# Substitutions in a nanobody against nitrogen regulatory protein P-II

Target, bacterial nitrogen regulatory protein P-II: MKEVKAYLKKHKVDAVVFALSKITALTGLSVVEVKGFGRGRGKTAGARIGAFEERLFDAPSIKLEVVCRDELVEEIISTIVAHAHTGLRSDGKIYVSHVENAVRISTGERGEDAV

Starting nanobody (VHH): QVQLQESGGGLVQPGGSLRLSCAASGFYFRIANMYWVRQAPEKGLEWVSTIEGIKDPTYYKDSVKGRFTVSRDNAKNTLYLQMNSLKPEDAAQYYCAKGSNRIYFGGPPPMNIDYRGQGTQVTVSS

Backbone model:
Amino acid sequence: MKEVKAYLKKHKVDAVVFALSKITALTGLSVVEVKGFGRGRGKTAGARIGAFEERLFDAPSIKLEVVCRDELVEEIISTIVAHAHTGLRSDGKIYVSHVENAVRISTGERGEDAV
Amino acid sequence: QVQLQESGGGLVQPGGSLRLSCAASGFYFRIANMYWVRQAPEKGLEWVSTIEGIKDPTYYKDSVKGRFTVSRDNAKNTLYLQMNSLKPEDAAQYYCAKGSNRIYFGGPPPMNIDYRGQGTQVTVSS
């Protein structure tokens, strides 16, 4: 099993979620609003962004989390990229990690059946 | 700091209408599943309606289907319940509730209430 984490711009979330909903093997996903801070973003001279200007900066601020079978990972990545792309900087990032186990609390189901 | 504040309850005659509002703050409203639930005296909490985040699909308890309409205004962070053709059985304390941020594909989500407001009373009398 894998977890796919995607950091997206807010205005791309609807299109991405709608496209992912067409992948019949997916049961759902989780969506969380996030705020990111990094030191490398403004290292060039004059490239500082203050707290007020953060409201004008279209940075990724939504995290999607999807747990799926290994064979779905490439389809999920391709779908997210296709619907989140603007061609500009800060379109977002996708991370893939291994999920060692899953348990559905209500039934005690384990592994891929718990997803 | 999740805050939910219901309003718009009151006394109506059978067949009357009310519009409930729920002001929300402290979370990203657009992505949240939102619910209307109600509690009549000596009864447990009863699910009434769901509106999902993002795509805004709506779901209703069978006994209110066709009479009640749930909606949301994401610009105002406000959830609404339009209640028409009210019956004595609809009398209850109505609560606005926030669910988890999980989006379910292929059907109504299981109701999972993280937070609810204080409620607003709906009374139906002849």
């Amino acid at each position: 099993m894998k977890e796919v984490k995607a950091y997206l711009k807010k205005h791309k979330v609807d299109a991405v979620v709608f496209a992912l909903s067409k992948i019949t093997a997916l049961t759902g996903l989780s969506v969380v609003e996030v705020k990111g801070f990094g030191r490398g973003r403004g290292k060039t001279a004059g490239a500082r962004i203050g707290a007020f200007e953060e409201r004008l900066f279209d940075a990724p601020s939504i995290k999607l989390e999807v747990v799926c079978r290994d064979e779905l990972v490439e389809e999920i990545i391709s779908t997210i990229v296709a619907h989140a792309h603007t061609g500009l900087r800060s379109d977002g990032k996708i991370y893939v990690s291994h999920v060692e186990n899953a348990v559905r609390i209500s039934t005690g189901e384990r592994g891929e059946d718990a997803v | 700091q999740v805050q939910l504040q219901e309003s718009g309850g009151g006394l109506v005659q059978p067949g009357g209408s009310l519009r409930l509002s729920c002001a929300a703050s402290g979370f990203y409203f657009r992505i949240a599943n939102m619910y209307w639930v109600r509690q009549a005296p000596e009864k447990g909490l009863e699910w009434v309606s769901t509106i999902e985040g993002i795509k805004d699909p709506t779901y209703y308890k069978d006994s209110v289907k066709g009479r009640f309409t749930v909606s949301r205004d994401n610009a105002k962070n406000t959830l609404y319940l339009q209640m028409n053709s009210l019956k004595p059985e609809d009398a209850a304390q109505y609560y606005c509730a926030k669910g988890s941020n999980r989006i379910y594909f292929g059907g109504p989500p299981p109701m999972n209430i993280d937070y609810r407001g204080q409620g607003t009373q709906v009374t139906v009398s002849s």

The site spans a target helix (K10 to S21), a loop (L26 and T27) and a strand (G28 to E33), plus I62 on another strand. The binder's CDR3 pairs with the strand and loop through backbone hydrogen bonds, CDR2 rests against the helix, and CDR1 reaches both helix and strand. Numbering is sequential along each chain and follows no antibody scheme.

All structures and binding outcomes here come from computation, and none is measured. The baseline is the best design at the time of each trial.

## Trial 1: K55L

K55L, in CDR2, is expected to enhance affinity. The lysine touches target F18, while leucine lies against both V17 and F18, and a nonpolar side chain plausibly suits this hydrophobic stretch of helix better. Elsewhere, binder I54 gains target V31, and binder I103 loses target V17 and V31. K55L enters the baseline.

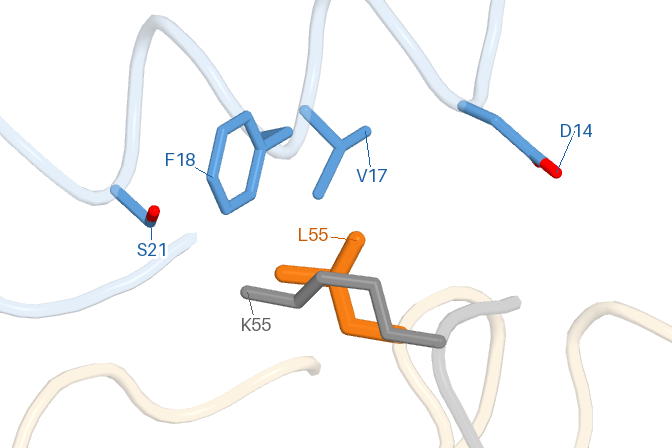
K55L, with the old side chain in gray, the new one in orange and target D14, V17, F18 and S21 in blue. In every panel, a dashed line is a polar contact in that particular model; only those that persist from model to model count as bonds in the text.

## Trial 2: Y28H/F105M

Y28H/F105M is predicted to bind far worse. In the baseline, CDR1's Y28 contacts target K10, E33 and I62, and CDR3's F105 sits between the target's helix and loop, among residues including L20, L26 and L29. The variant cannot be placed reliably, so its contacts are unknown. Losing either large aromatic ring could be responsible.

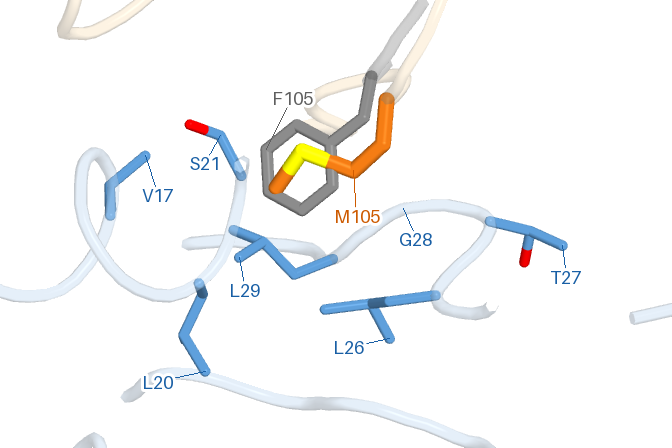
F105M beside target V17, L20, S21 and L26 to L29.

## Trial 3: P57D/S100G

P57D/S100G outperforms the baseline in silico. Neither position, in CDR2 and CDR3 respectively, holds a steady target contact before or after. Binder R102 loses target L29 and binder F105 loses target V17, so the contacts do not explain the gain. Altered loop flexibility is possible, but neither substitution can be credited alone. Both are carried forward.

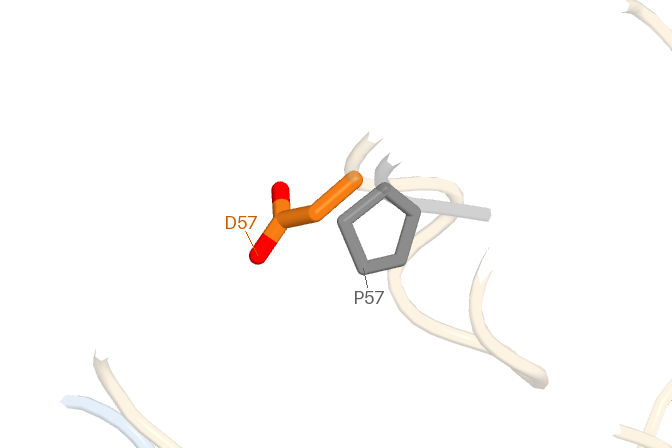
P57D, with no target residue near enough to draw.

## Trial 4: R102W/N112D

The CDR3 pair R102W/N112D is expected to reduce affinity. Binder R102 hydrogen-bonds to target T27 and touches G28, whereas tryptophan lies against L29 and S30 without that bond. Binder position 112 has no steady contact in either form. The missing bond is a likely cause, though the pair does not isolate it.

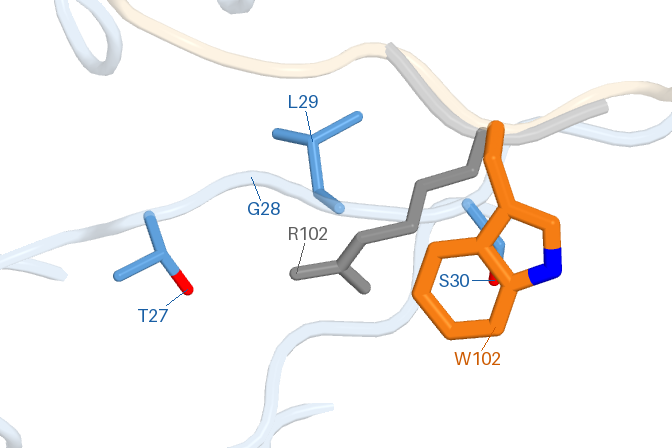
R102W beside target T27, G28, L29 and S30.

## Trial 5: R30Y

R30Y, in CDR1, is predicted to bind worse. Arginine forms a salt bridge with target D14. Tyrosine still touches D14 and hydrogen-bonds to it, and binder F105 regains target V17. These contacts apparently cannot replace a positive charge next to the aspartate, and R30 stays.

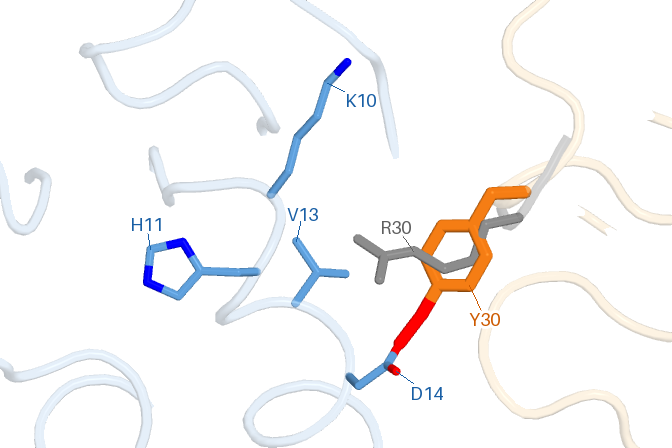
R30Y near target K10, H11, V13 and D14.

## Trial 6: N101V

N101V leaves predicted affinity about the same. At this CDR3 position, both residues form a backbone hydrogen bond with target V31 and rest against V32. A bond between main chains needs no particular side-chain group, which may explain the tolerance. The baseline keeps N101.

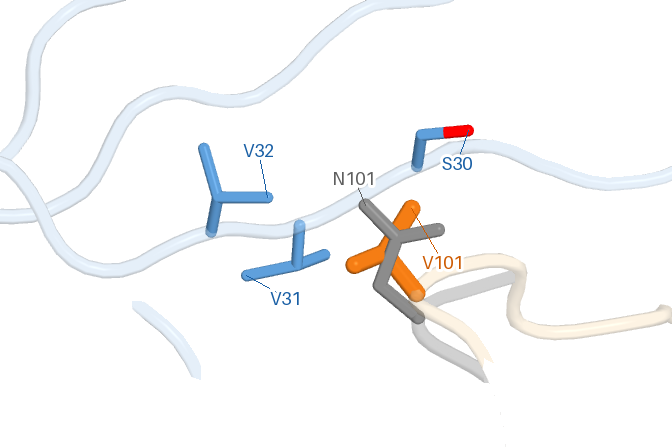
N101V alongside target S30, V31 and V32.

## Trial 7: I54Y/F105H

I54Y/F105H underperforms badly in silico. Baseline I54, in CDR2, fits against target D14, V17 and V31, while binder F105 occupies the leucine-lined pocket between helix and loop. No dependable pose emerges for the variant. Tyrosine may be too bulky or histidine too polar, but their effects cannot be separated.

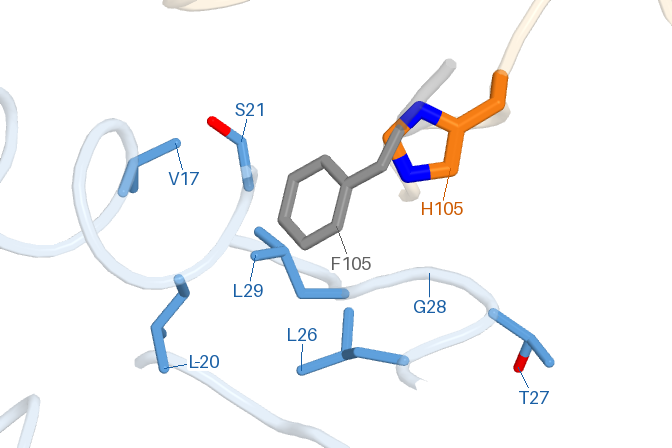
F105H with target V17, L20, S21 and L26 to L29.

## Trial 8: I103L/F105P

I103L/F105P, both in CDR3, is expected to hurt binding. Leucine keeps the isoleucine's backbone bond to target L29 and its contacts with L29 and V31, and adds V17. Proline only grazes target T27, giving up the pocket and the backbone bond to T27, which fits its small ring and missing amide hydrogen.

The neighbors shift too. Binder R102 loses its bond to target T27, binder I54 trades target V31 for V13, and binder Y104 gains target G28 and L29. Proline is the likelier cause of the decline, although it is not tested alone.

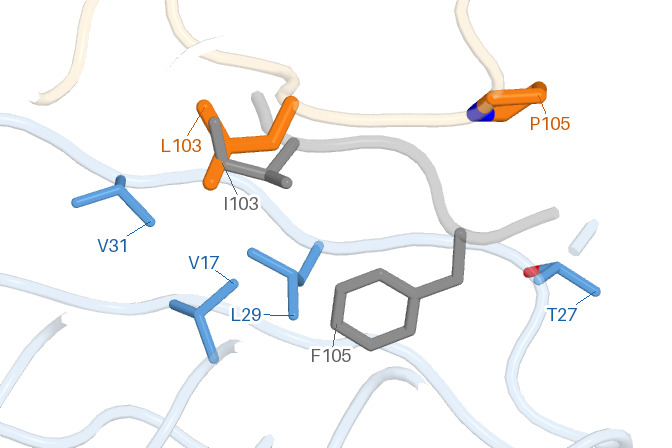
I103L/F105P with target V17, T27, L29 and V31, the old binder laid onto the new pose.

## Trial 9: F105N

F105N is expected to reduce affinity sharply. Asparagine keeps the backbone bond to target T27 and adds hydrogen bonds to the backbone of S21, I23 and L26. However, it loses the ring's packing against target L20, L26, G28 and L29, and binder R102 loses its bond to T27. New polar bonds seem a poor exchange for filling a hydrophobic pocket. The contacts do not settle why this costs more than the proline-containing pair.

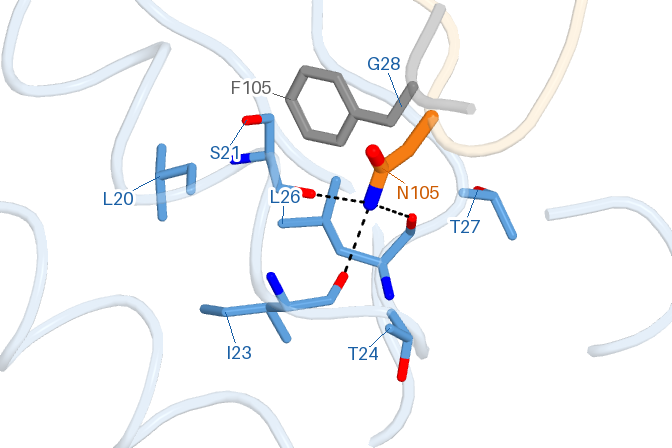
F105N among target L20, S21, I23, T24 and L26 to G28.

## Trial 10: Y28K

With Y28K, the nanobody is predicted to bind worse. Tyrosine spans target K10, E33 and I62, while lysine reaches only E33, and binder I31 also loses target V32. The broad ring probably covers this patch better than a flexible chain, whose positive charge may also sit poorly near target K10.

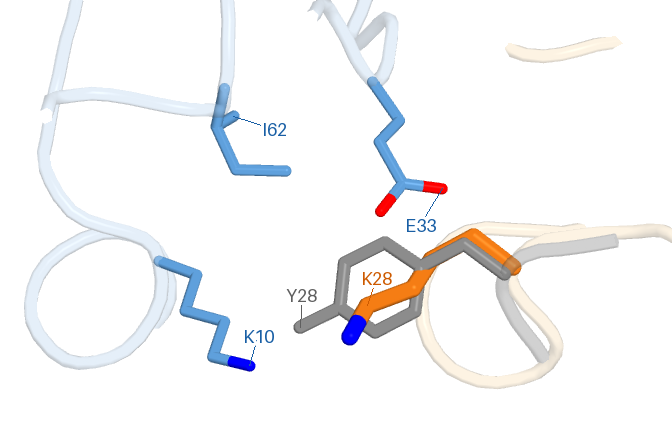
Y28K near target K10, E33 and I62.

## Trial 11: R30E/F105I

R30E/F105I falls far below the baseline in silico. The original residues supply the salt bridge to target D14 and the ring in the pocket, and the variant's placement is too uncertain to assign contacts. Glutamate could repel D14 and branched isoleucine could fit the pocket poorly, but the share of each is unknown.

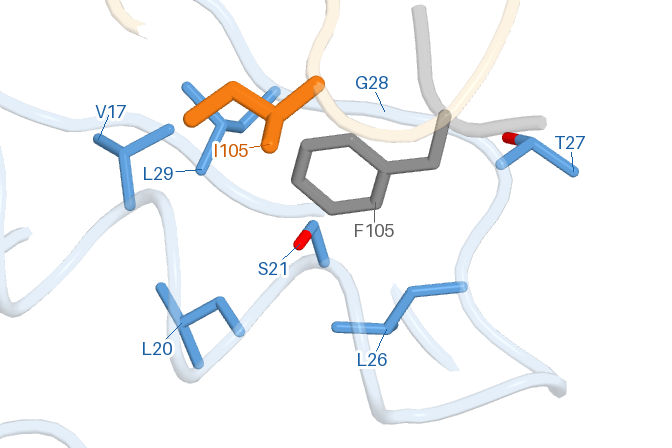
F105I with target V17, L20, S21 and L26 to L29, the variant laid onto the earlier design's pose.

## Trial 12: E52Q

E52Q is predicted to bind better. This CDR2 position has no lasting contact with the target as either residue, so contacts offer no explanation. Glutamine removes a negative charge at nearly the same size, which might ease the approach to a site containing target D14 or help the loop settle. E52Q joins K55L/P57D/S100G in the baseline.

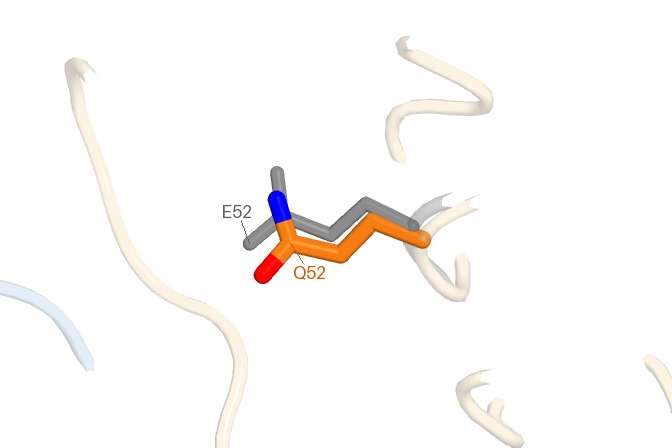
E52Q, with no target residue close enough to show.

## Trial 13: R102P

A large drop in affinity is predicted for R102P. In the current baseline, arginine bonds to target T27 and lies along G28 and L29, whereas proline contacts only S30. Binder N101 also loses its backbone bond to target V31, and binder I103 loses contact with that same valine. Proline's constrained backbone probably disturbs the strand pairing.

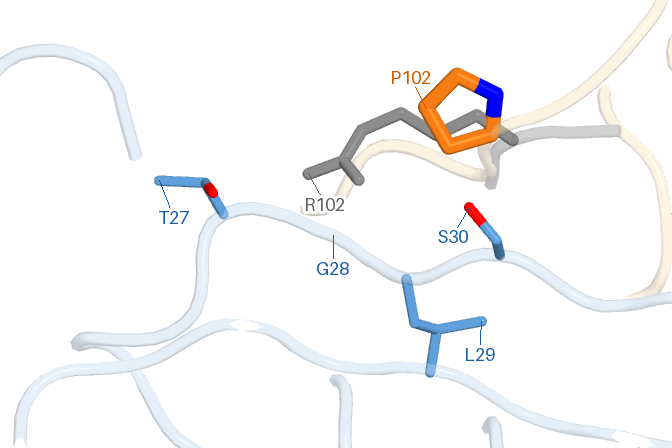
R102P next to target T27 to S30.

## Trial 14: R102G/D114E

R102G/D114E is expected to hurt binding greatly. Glycine only brushes target L29 and lacks the arginine's bond to T27, while binder position 114, also in CDR3, has no steady contact either way. Binder N101 gains a hydrogen bond to the backbone of target V31, but binder I103 loses its contact there. Removing the arginine is the more visible cause, though D114E may contribute.

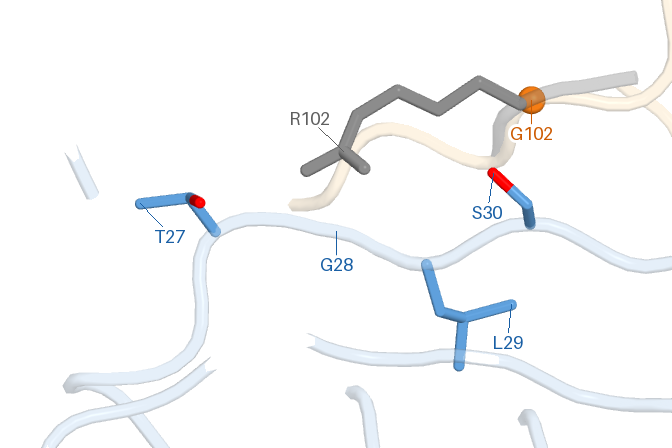
R102G next to target T27 to S30.

## Trial 15: L55Y/R102V

L55Y/R102V is predicted to bind much worse. Tyrosine keeps the leucine's contact with target F18, gives up V17, and touches and hydrogen-bonds to S21. Valine loses the arginine's bond to target T27 and only skims L29 and S30, while binder I103 loses target V31. Because the substitutions come together, the effect of tyrosine alone remains open.

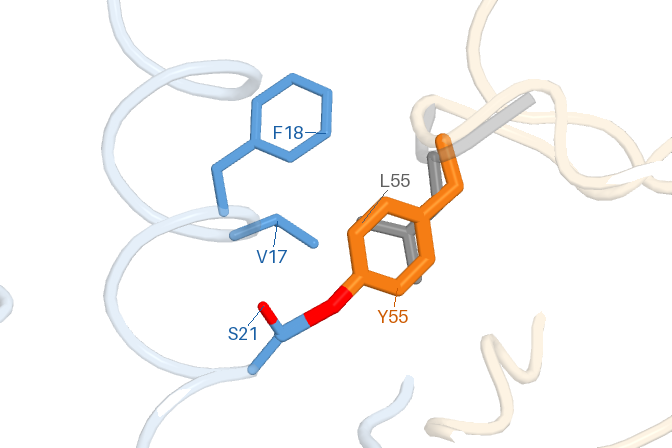
L55Y beside target V17, F18 and S21.

## Trial 16: R102I

R102I underperforms in silico. Isoleucine makes only glancing contact with target L29 and S30, in place of arginine's bond to T27 and its packing along G28 and L29. No other contact changes, so this is the cleanest evidence that the arginine's reach and polar tip matter in themselves.

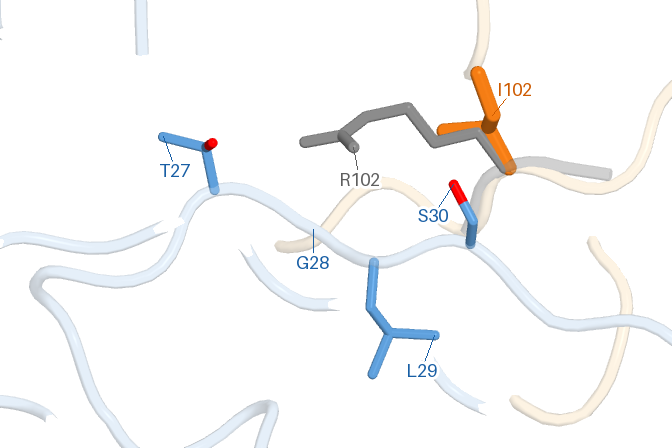
R102I alongside target T27 to S30.

## Trial 17: F105L

F105L is expected to reduce affinity. Leucine retains the backbone bond to target T27 and contacts with S21 and L26 to G28, but falls short of L20 and L29. Binder I103 also loses target V31. The penalty is milder than with asparagine, suggesting that nonpolar character helps but the pocket is better filled by the larger ring.

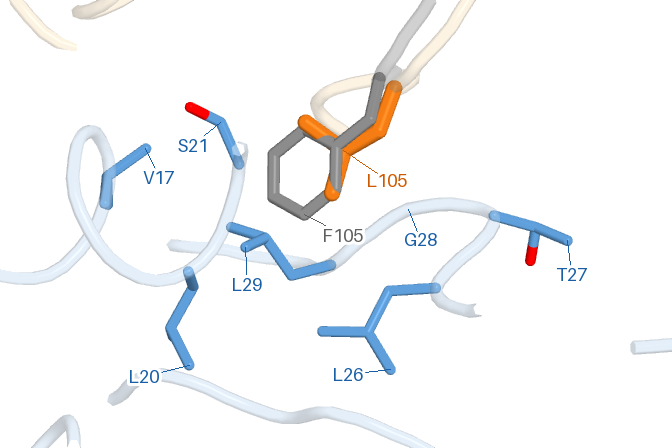
F105L among target V17, L20, S21 and L26 to L29.

## Trial 18: I31T

I31T, in CDR1, performs about as well as the baseline in silico. Isoleucine touches target V31 and V32, while threonine keeps only V31, and binder I103 loses its own contact with target V31. These contacts appear to be dispensable here. The baseline retains I31.

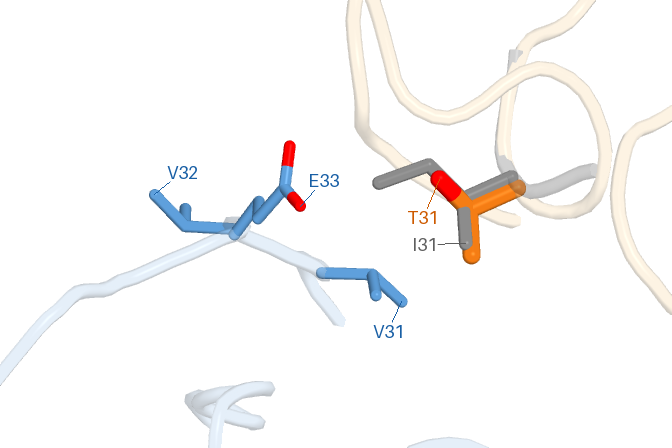
I31T near target V31, V32 and E33.

## The final design

The best design is E52Q/K55L/P57D/S100G. It is predicted to bind far better than the starting nanobody, and its interface is modelled with confidence.

Final sequence: QVQLQESGGGLVQPGGSLRLSCAASGFYFRIANMYWVRQAPEKGLEWVSTIQGILDDTYYKDSVKGRFTVSRDNAKNTLYLQMNSLKPEDAAQYYCAKGGNRIYFGGPPPMNIDYRGQGTQVTVSS

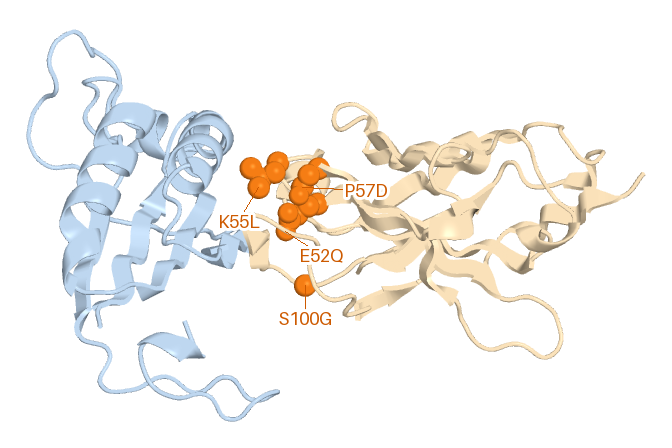
The final complex, with the target in pale blue, the binder in pale orange and the side chains that differ from the start as orange spheres.

## What this target wants from a binder

The predictions favor a CDR3 that runs along the target's strand and loop, with binder N101, I103 and F105 making backbone bonds to target V31, L29 and T27 respectively. They favor phenylalanine at binder position 105, filling the pocket lined by target L20, L26 and L29, and arginine at binder position 102, reaching target T27. Every variant that replaces either residue underperforms in silico.

In CDR1, the preferred side chains are an aromatic Y28 across target K10, E33 and I62, and a positive R30 against target D14. In CDR2, nonpolar I54 and L55 cover the target helix around V17 and F18, with leucine preferred to lysine at 55. The predictions also favor E52Q and the pair P57D/S100G, although these make no steady target contact. Binder positions 31 and 101 tolerate threonine and valine respectively, without gain.

The predictions argue against a smaller or polar residue at binder position 105, proline or another residue that gives up the bond to target T27 at 102, loss of the positive charge at 30, and lysine in place of the ring at 28.